# Refining a minibinder against a Streptomyces dehydratase

The binder covers a largely helical surface on a putative pterin-4-alpha-carbinolamine dehydratase from Streptomyces. This surface runs from a phenylalanine, across a stretch rich in small side chains, to a polar end bearing glutamine, glutamate and arginine.

Target sequence: MPSAPLSQKEIEDRLRELPGWAFEDDRIIRTYRLATHFAASALVAHIACLQQELDHHSDLTLGYNTVRLSVHTHDAGGVVTEKDFELAERVASLAPSHGAS

Starting binder sequence: SNFAKQLEIFFNLVSQHAEETPEVKKIQKDIEAAIKELKKLPKGKQAAQVKKIIELLYQYLKLLIKQDPEAEEFYKAFKLIAPDILELLKNQ

In silico complex, binder last:
């Protein structure tokens, strides 16, 4: 079953609890900066394992010192759902252990 | 949960940063073989093989840290990942 779309208000309310995350183009987006390329690569590895655990994936981009997530739910028509926030909240919770900003 | 995919993703990403010495090639082969065997095991019979792969990955990461101390970042990440995998195994 596809997840139900969240309303604009629901998205805005949830984003207040997620510093640095933004809503753009029917996606929630975060770019983390790290001190080194190894640290960025390690964060990507951790997020990729988390995404496999949750069976929910994002557009995950490794830059030299950055990690960008762009999250939405394809099977709901390319909109934001509760599954996107579950992933975002888990990523936000693990990011400090990597020194990500 | 697909433990083989989680462990394989981590292994492949880490391996992009490895200098290919004979020691590294040997443990890479051991990990690859162990993951291949894990994929053959039915759900509920994977715990011993998952634990074996986790131990091999710790050994691998220690070799990479000797090559480049910045690889400590992968070790720190794996210390967070491995307990979560072991906890999920308990529920299988």
């Amino acid at each position: 079953m596809p997840s139900a779309p969240l309303s604009q208000k629901e998205i805005e309310d949830r984003l207040r609890e997620l510093p640095g995350w933004a809503f753009e183009d029917d996606r929630i987006i975060r770019t983390y900066r790290l001190a080194t390329h190894f640290a960025a690569s390690a964060l990507v590895a951790h997020i990729a394992c988390l995404q496999q655990e949750l069976d929910h994936h994002s557009d995950l981009t490794l830059g030299y010192n950055t990690v960008r997530l762009s999250v939405h739910t394809h099977d709901a028509g390319g909109v934001v759902t509760e599954k996107d926030f579950e992933l975002a909240e888990r990523v936000a919770s693990l990011a400090p252990s990597h020194g990500a900003s | 949960s697909n433990f083989a995919k989680q462990l394989e993703i981590f292994f492949n990403l880490v391996s992009q940063h490895a200098e290919e010495t004979p020691e590294v090639k040997k443990i890479q082969k051991d990990i690859e073989a162990a993951i291949k065997e894990l994929k053959k095991l039915p759900k509920g019979k994977q715990a011993a093989q998952v634990k074996k792969i986790i131990e091999l990955l710790y050994q691998y990461l220690k070799l990479l840290i000797k090559q480049d101390p910045e690889a400590e970042e992968f070790y720190k990440a794996f210390k967070l990942i491995a307990p979560d995998i072991l906890e999920l195994l308990k529920n299988q």

The 92-residue minibinder rests its first and fourth helices on the target, mainly between target residues Phe38 and Glu53. All structures and outcomes here are model predictions, not experimental results. Each design mutates the binder and is compared with the best design so far, and its mutations carry forward only if it does better.

## Design 1: D68S and F74Q

The binder's loop residue Asp68 grazes target Phe38, while Phe74, in helix 4, lies against target Phe38, Ser41 and Ala42. When D68S and F74Q are introduced, predicted binding is greatly weakened. The variant has no reliable pose. Losing the aromatic ring is a plausible cause, but the two mutations are not separated.

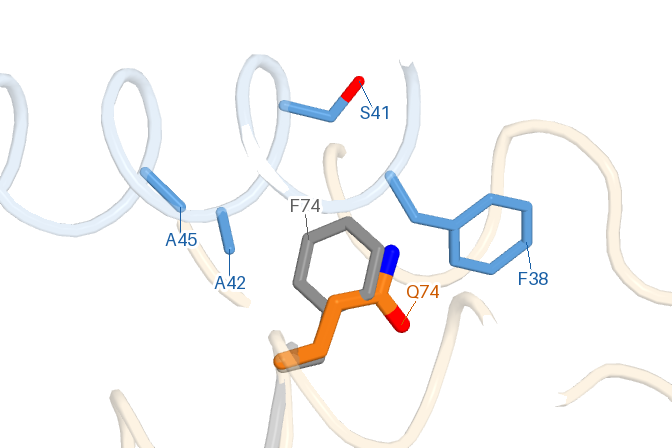
F74Q is overlaid on the earlier pose near target Phe38, Ser41 and Ala42, with the old side chain gray, the new one orange and target residues blue. Throughout, dashed lines are the polar contacts of just the one model drawn; some don't hold up in repeat predictions, and the text doesn't count them.

## Design 2: F10R

Phe10, in binder helix 1, rests on target Ala45. With F10R, predicted binding weakens sharply. The binder cannot be placed with confidence, perhaps because a polar group is poorly suited to covering an alanine methyl.

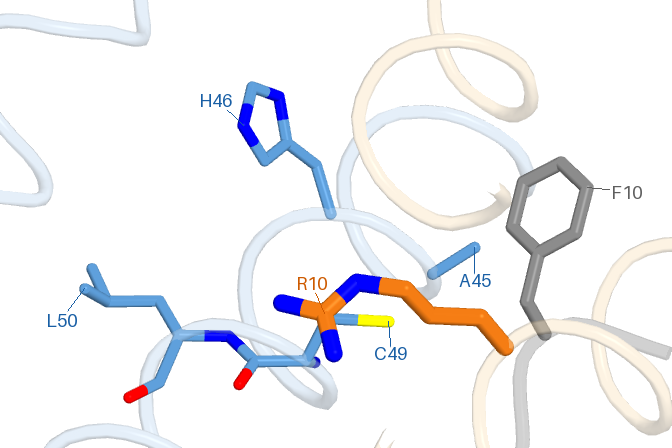
F10R is overlaid on the earlier pose near target Ala45, His46 and Cys49.

## Design 3: F74R

F74R alone replaces the binder ring that covers target Phe38, Ser41 and Ala42. The modelled interface is far worse than that of the best design so far. No dependable pose emerges, suggesting that a flexible, charged chain cannot stand in for a flat, nonpolar ring.

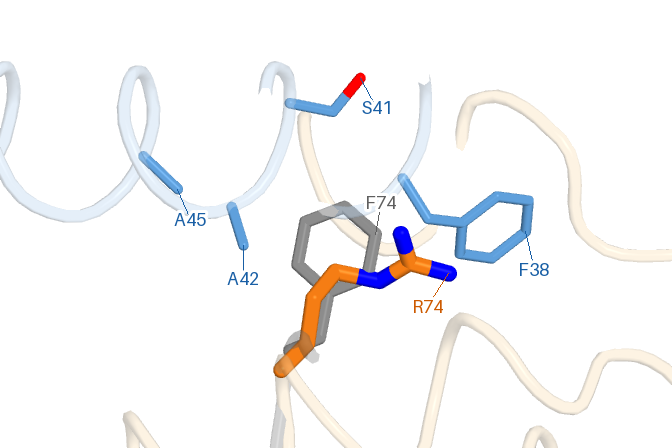
F74R is overlaid on the earlier pose beside target Phe38, Ser41 and Ala42.

## Design 4: A77S

Ala77, in binder helix 4, lightly brushes target Ala42 and His98. The A77S variant is predicted to perform worse than the best design so far. Its placement is uncertain, though the added hydroxyl may be hard to accommodate so near the target.

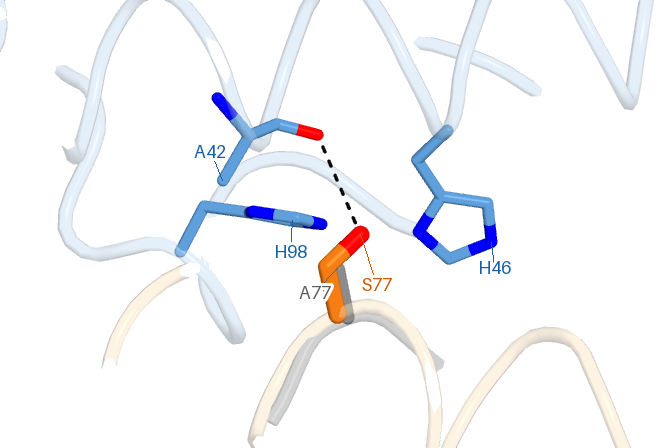
A77S is shown with target Ala42, His46 and His98.

## Design 5: E55D

Glu55, in binder helix 3, makes no lasting contact with the target. Calculations indicate that E55D favors complex formation, so it is carried forward. Asp55 also lacks a steady contact, although binder Phe10 now reaches target Cys49. The effect may be indirect, and the contacts do not explain how it arises.

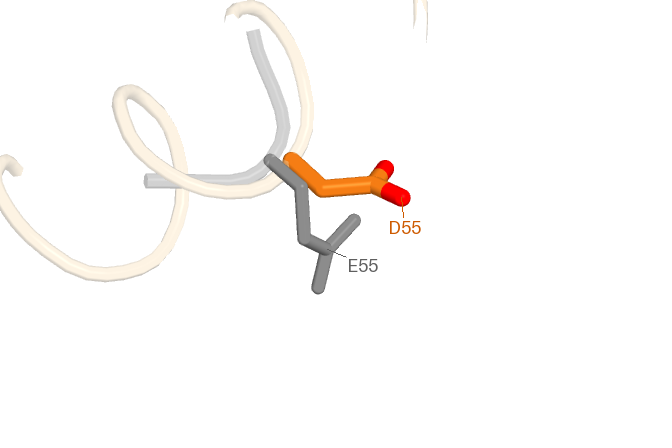
E55D is shown with no target residue near enough to draw.

## Design 6: F74I

F74I puts a branched aliphatic chain where the binder's ring meets target Phe38, Ser41 and Ala42. If the binder undergoes this mutation, the complex is expected to form far less readily. No trustworthy pose results. Isoleucine is nonpolar too, so hydrophobicity alone seems insufficient here.

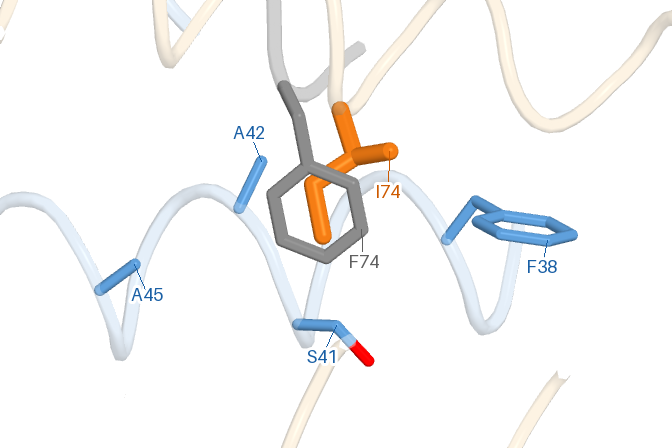
F74I is shown with target Phe38, Ser41 and Ala42.

## Design 7: I9Y and D68M

Ile9, in binder helix 1, touches target Ala48 and Gln52, and binder Asp68 now leans on target Phe38. When I9Y and D68M are introduced, predicted binding is much weaker. The binding geometry is unresolved. Tyrosine may crowd the target helix, but either mutation could be responsible.

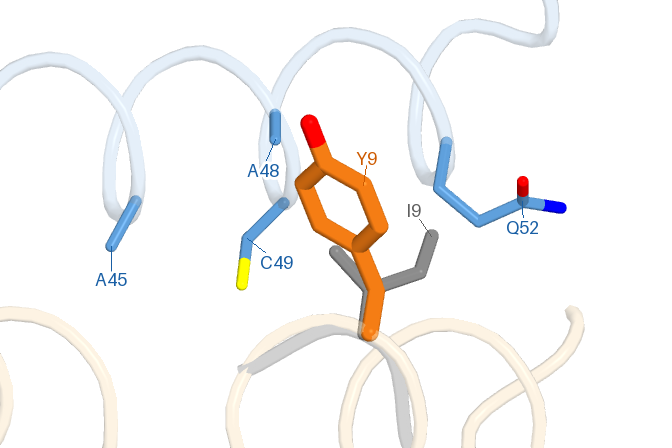
I9Y is overlaid on the earlier pose near target Ala48, Cys49 and Gln52.

## Design 8: F74L

F74L places leucine at the binder position facing target Phe38, Ser41 and Ala42. With this mutation, modelled binding drops steeply. The variant finds no convincing pose. Leucine suits helices well, so the likely problem is loss of the ring's shape and its aromatic contact with target Phe38.

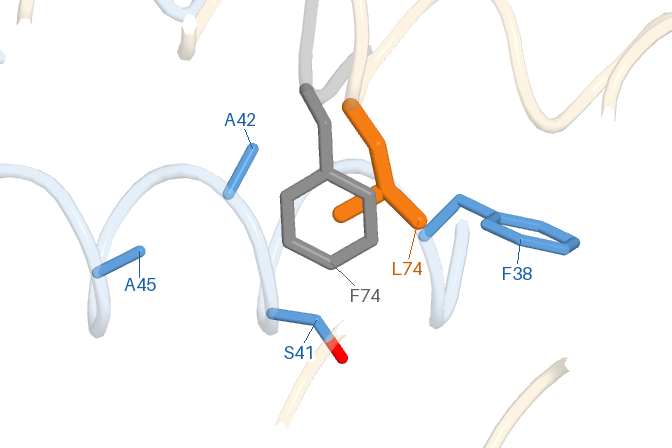
F74L is shown beside target Phe38, Ser41 and Ala42.

## Design 9: I81E and L88K

In binder helix 4, Ile81 sits against target His46 and Cys49, and Leu88 against target Glu53. The computed interface with I81E and L88K is far worse than that of the best design so far. New contacts cannot be assigned reliably. Burying a glutamate at position 81 could be costly, although this pair alone cannot establish that.

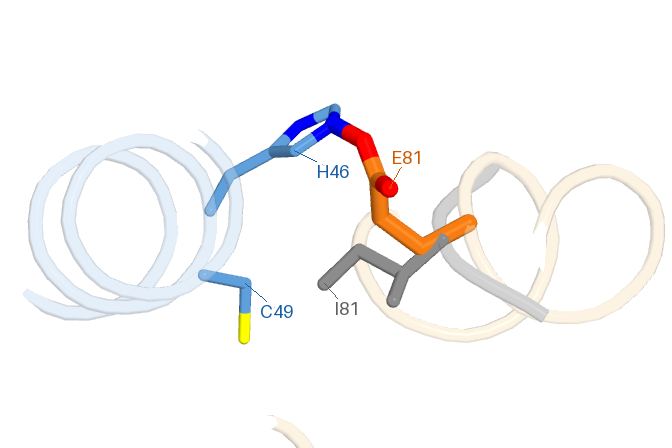
I81E is shown with target His46 and Cys49.

## Design 10: I9L and F10Y

Binder Ile9 contacts target Ala48 and Gln52, while its neighbor Phe10 covers target Ala45 and Cys49. The variant with I9L and F10Y is predicted to perform far worse than the best design so far. Leu9 only skims Ala48, Tyr10 keeps just Ala45, and binder Gln6 loses target Glu53. Helix 1 appears to fit less closely, even though both mutations are conservative.

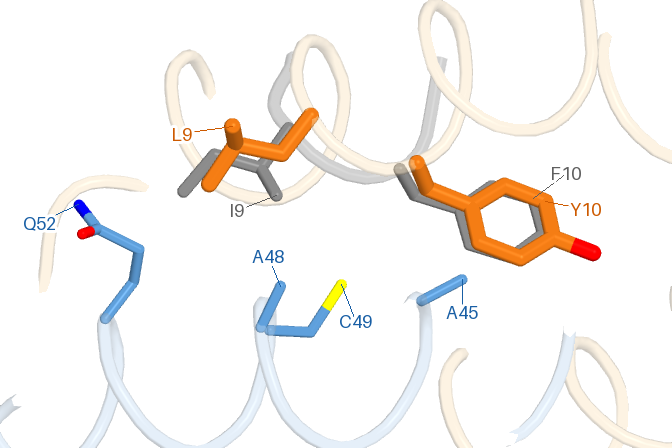
I9L and F10Y are shown with target Ala45, Ala48, Cys49 and Gln52.

## Design 11: Q6Y and E73V

Gln6, in binder helix 1, meets target Gln52 and Glu53, while Glu73, in binder helix 4, meets target Phe38 and Ala39. Calculations indicate that Q6Y with E73V strongly disfavors complex formation. Without a reliable pose, added bulk at one end of the interface cannot be distinguished from lost reach at the other.

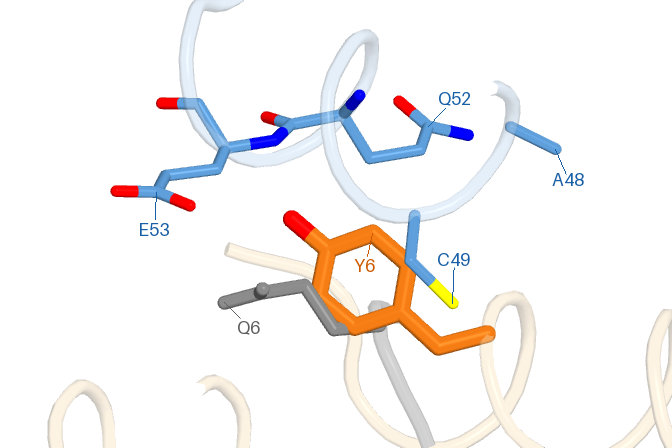
Q6Y is shown with target Cys49, Gln52 and Glu53.

## Design 12: L88K

L88K alone replaces the binder leucine lying against target Glu53. With this mutation, the complex is expected to form far more readily, and L88K joins E55D in the best design so far.

Lys88 keeps the contact with Glu53 and adds a salt bridge to it, while binder Ile9 gains target Cys49. Pairing opposite charges probably outweighs repulsion from nearby target Arg90. This result also points to I81E as the harmful mutation in design 9, showing how one mutation can mask another.

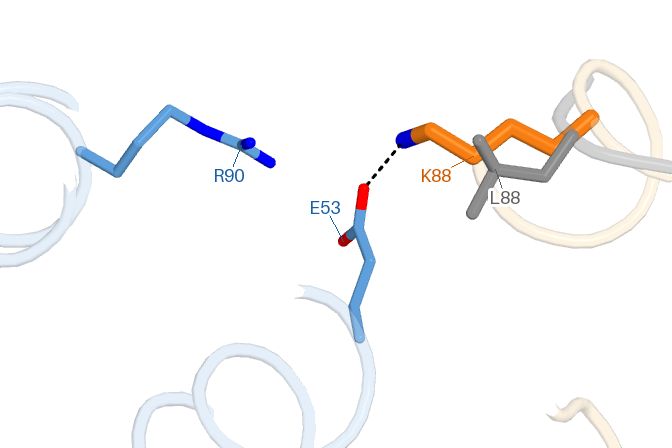
L88K is shown with target Glu53 and Arg90.

## Design 13: F74Y and A77Q

Binder Phe74 covers target Phe38, Ser41 and Ala42, and Ala77, a turn along, just reaches target Ala42 and His98. When F74Y and A77Q are introduced, predicted binding is severely weakened. The pose is uncertain. Both mutations add size and polarity where there may be little room for either.

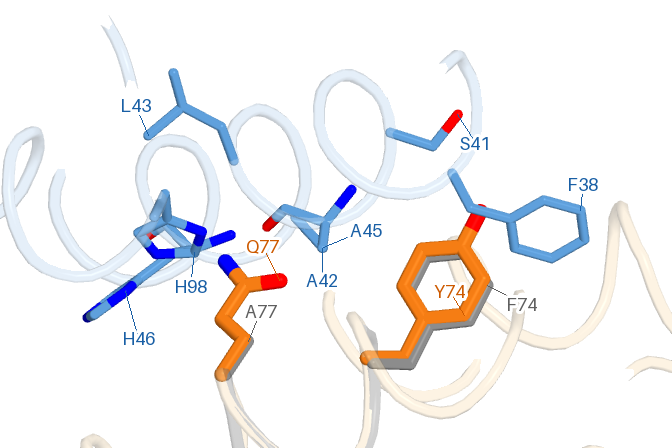
F74Y and A77Q are overlaid on the earlier pose near target Phe38, Ala42, His46 and His98.

## Design 14: S1N and F78L

Neither Ser1, at the binder's tip, nor Phe78, in its fourth helix, touches the target consistently. The modelled interface with S1N and F78L is worse than that of the best design so far. The new residues make no steady contact either, and binder Ile9 loses target Cys49. Altered packing within the binder is possible, but the cause is unclear.

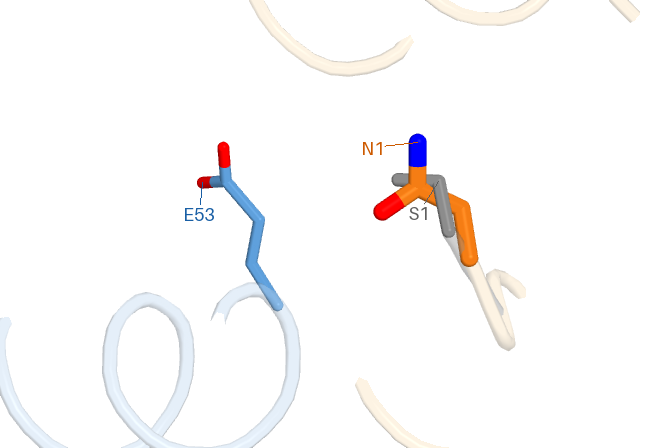
S1N is shown with target Glu53.

## Design 15: Q6N and L13Y

In binder helix 1, Gln6 touches target Gln52 and Glu53, and Leu13 touches target Ala45. The variant with Q6N and L13Y is predicted to perform worse than the best design so far. Asn6 shifts to target Cys49 and hydrogen-bonds to its backbone, while Tyr13 spreads over target Val44, Ala45 and Ala48. Binder Ala71 loses target Phe38, and binder Lys88 is no longer near target Arg90. The local gains may come at the expense of the overall fit.

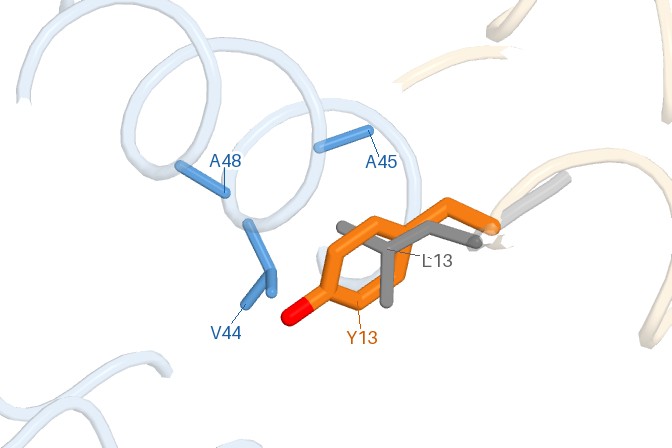
L13Y is shown with target Val44, Ala45 and Ala48.

## Design 16: D68Y

Asp68 rests against target Phe38 from a binder loop. Calculations indicate that D68Y is roughly neutral toward complex formation, so it is not kept. Tyr68 touches the same residue, suggesting that another ring adds little at this edge.

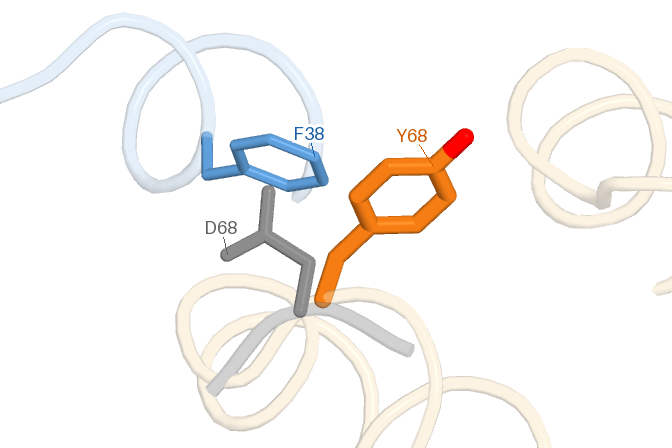
D68Y is shown with target Phe38.

## Design 17: I9V and D84R

Binder Ile9 contacts target Ala48, Cys49 and Gln52, while Asp84, in helix 4, holds a negative charge near target Glu53. If the binder undergoes I9V and D84R, the complex is expected to form more readily, and both are carried forward.

Val9 retains the same partners. Arg84 lies against Glu53 and forms a salt bridge with it, and it replaces binder Lys88 as the positive charge close to target Arg90. Turning repulsion into attraction is a plausible explanation, but neither mutation is tested alone.

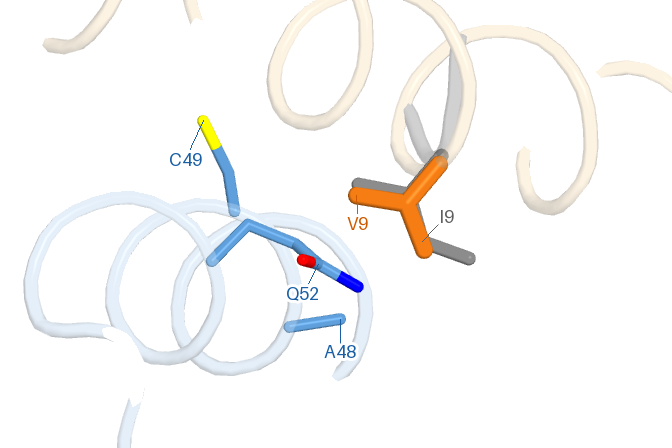
I9V is shown with target Ala48, Cys49 and Gln52.

## Design 18: L80F

Leu80, in binder helix 4, leans on target His46. With L80F, predicted binding weakens. Phe80 keeps His46 and also reaches target Ser97, so the contacts do not account for the decline.

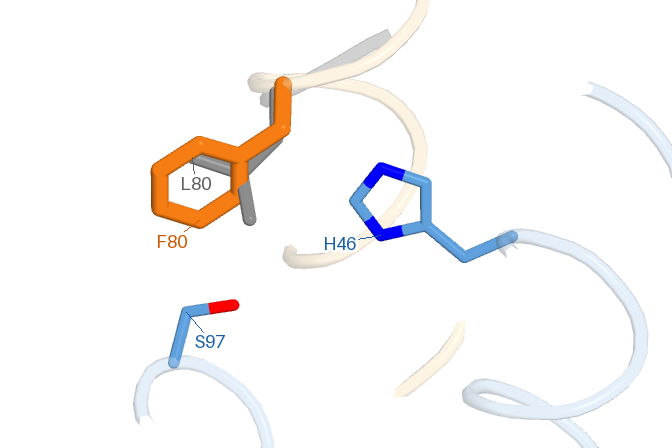
L80F is shown with target His46 and Ser97.

## Design 19: L13I

Binder Leu13 sits on target Ala45. The computed interface with L13I is about equal to that of the best design so far, and leucine stays. Ile13 touches target Val44 as well as Ala45, and the two similarly sized chains appear interchangeable.

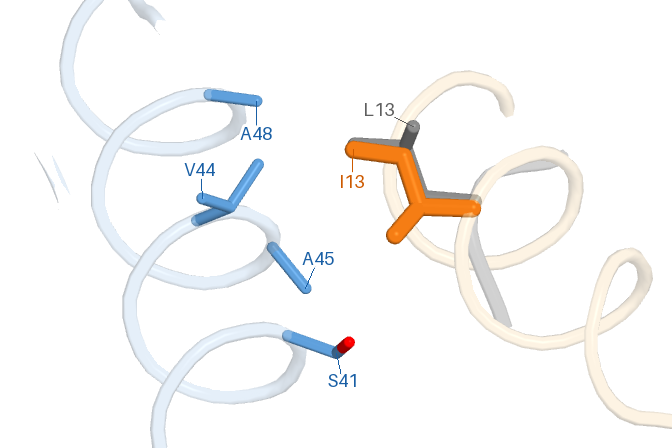
L13I is shown with target Ser41, Val44, Ala45 and Ala48.

## The final design and what the target favors

Design 17 is the best overall. It carries I9V, E55D, D84R and L88K, has a confidently modelled interface, and is predicted to bind far better than the starting binder.

Final binder sequence: SNFAKQLEVFFNLVSQHAEETPEVKKIQKDIEAAIKELKKLPKGKQAAQVKKIIDLLYQYLKLLIKQDPEAEEFYKAFKLIAPRILEKLKNQ

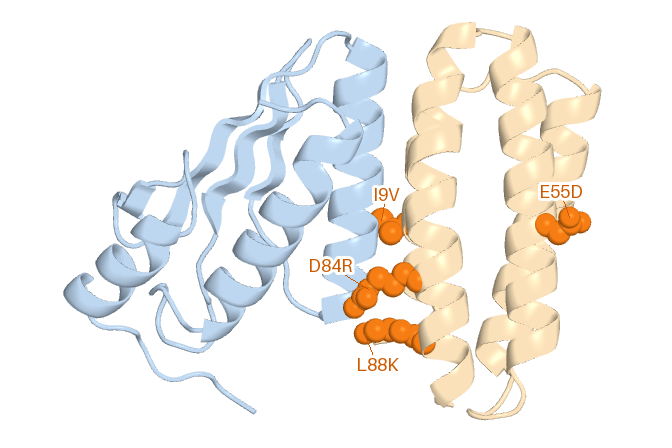
The final complex shows the target in pale blue and the binder in pale orange, with side chains that differ from the start as orange spheres.

The predictions favor phenylalanine at binder position 74, against target Phe38, Ser41 and Ala42. Arginine, isoleucine and leucine each do far worse there. Along the middle of the target helix, they favor closely fitting nonpolar binder residues: Phe10 and leucine or isoleucine at 13 over Ala45, valine or isoleucine at 9 over Ala48, and Leu80 and Ile81 against His46.

Near target Glu53, the predictions favor positive charge on the binder, most clearly Lys88 and probably Arg84. They also prefer Asp55, for no evident contact reason. They disfavor charge at binder position 10 and probably 81, serine in place of Ala77, and a bulkier ring at 80. Touching more of this target is not enough on its own, and the predictions reward snug central packing with complementary charge at the edge.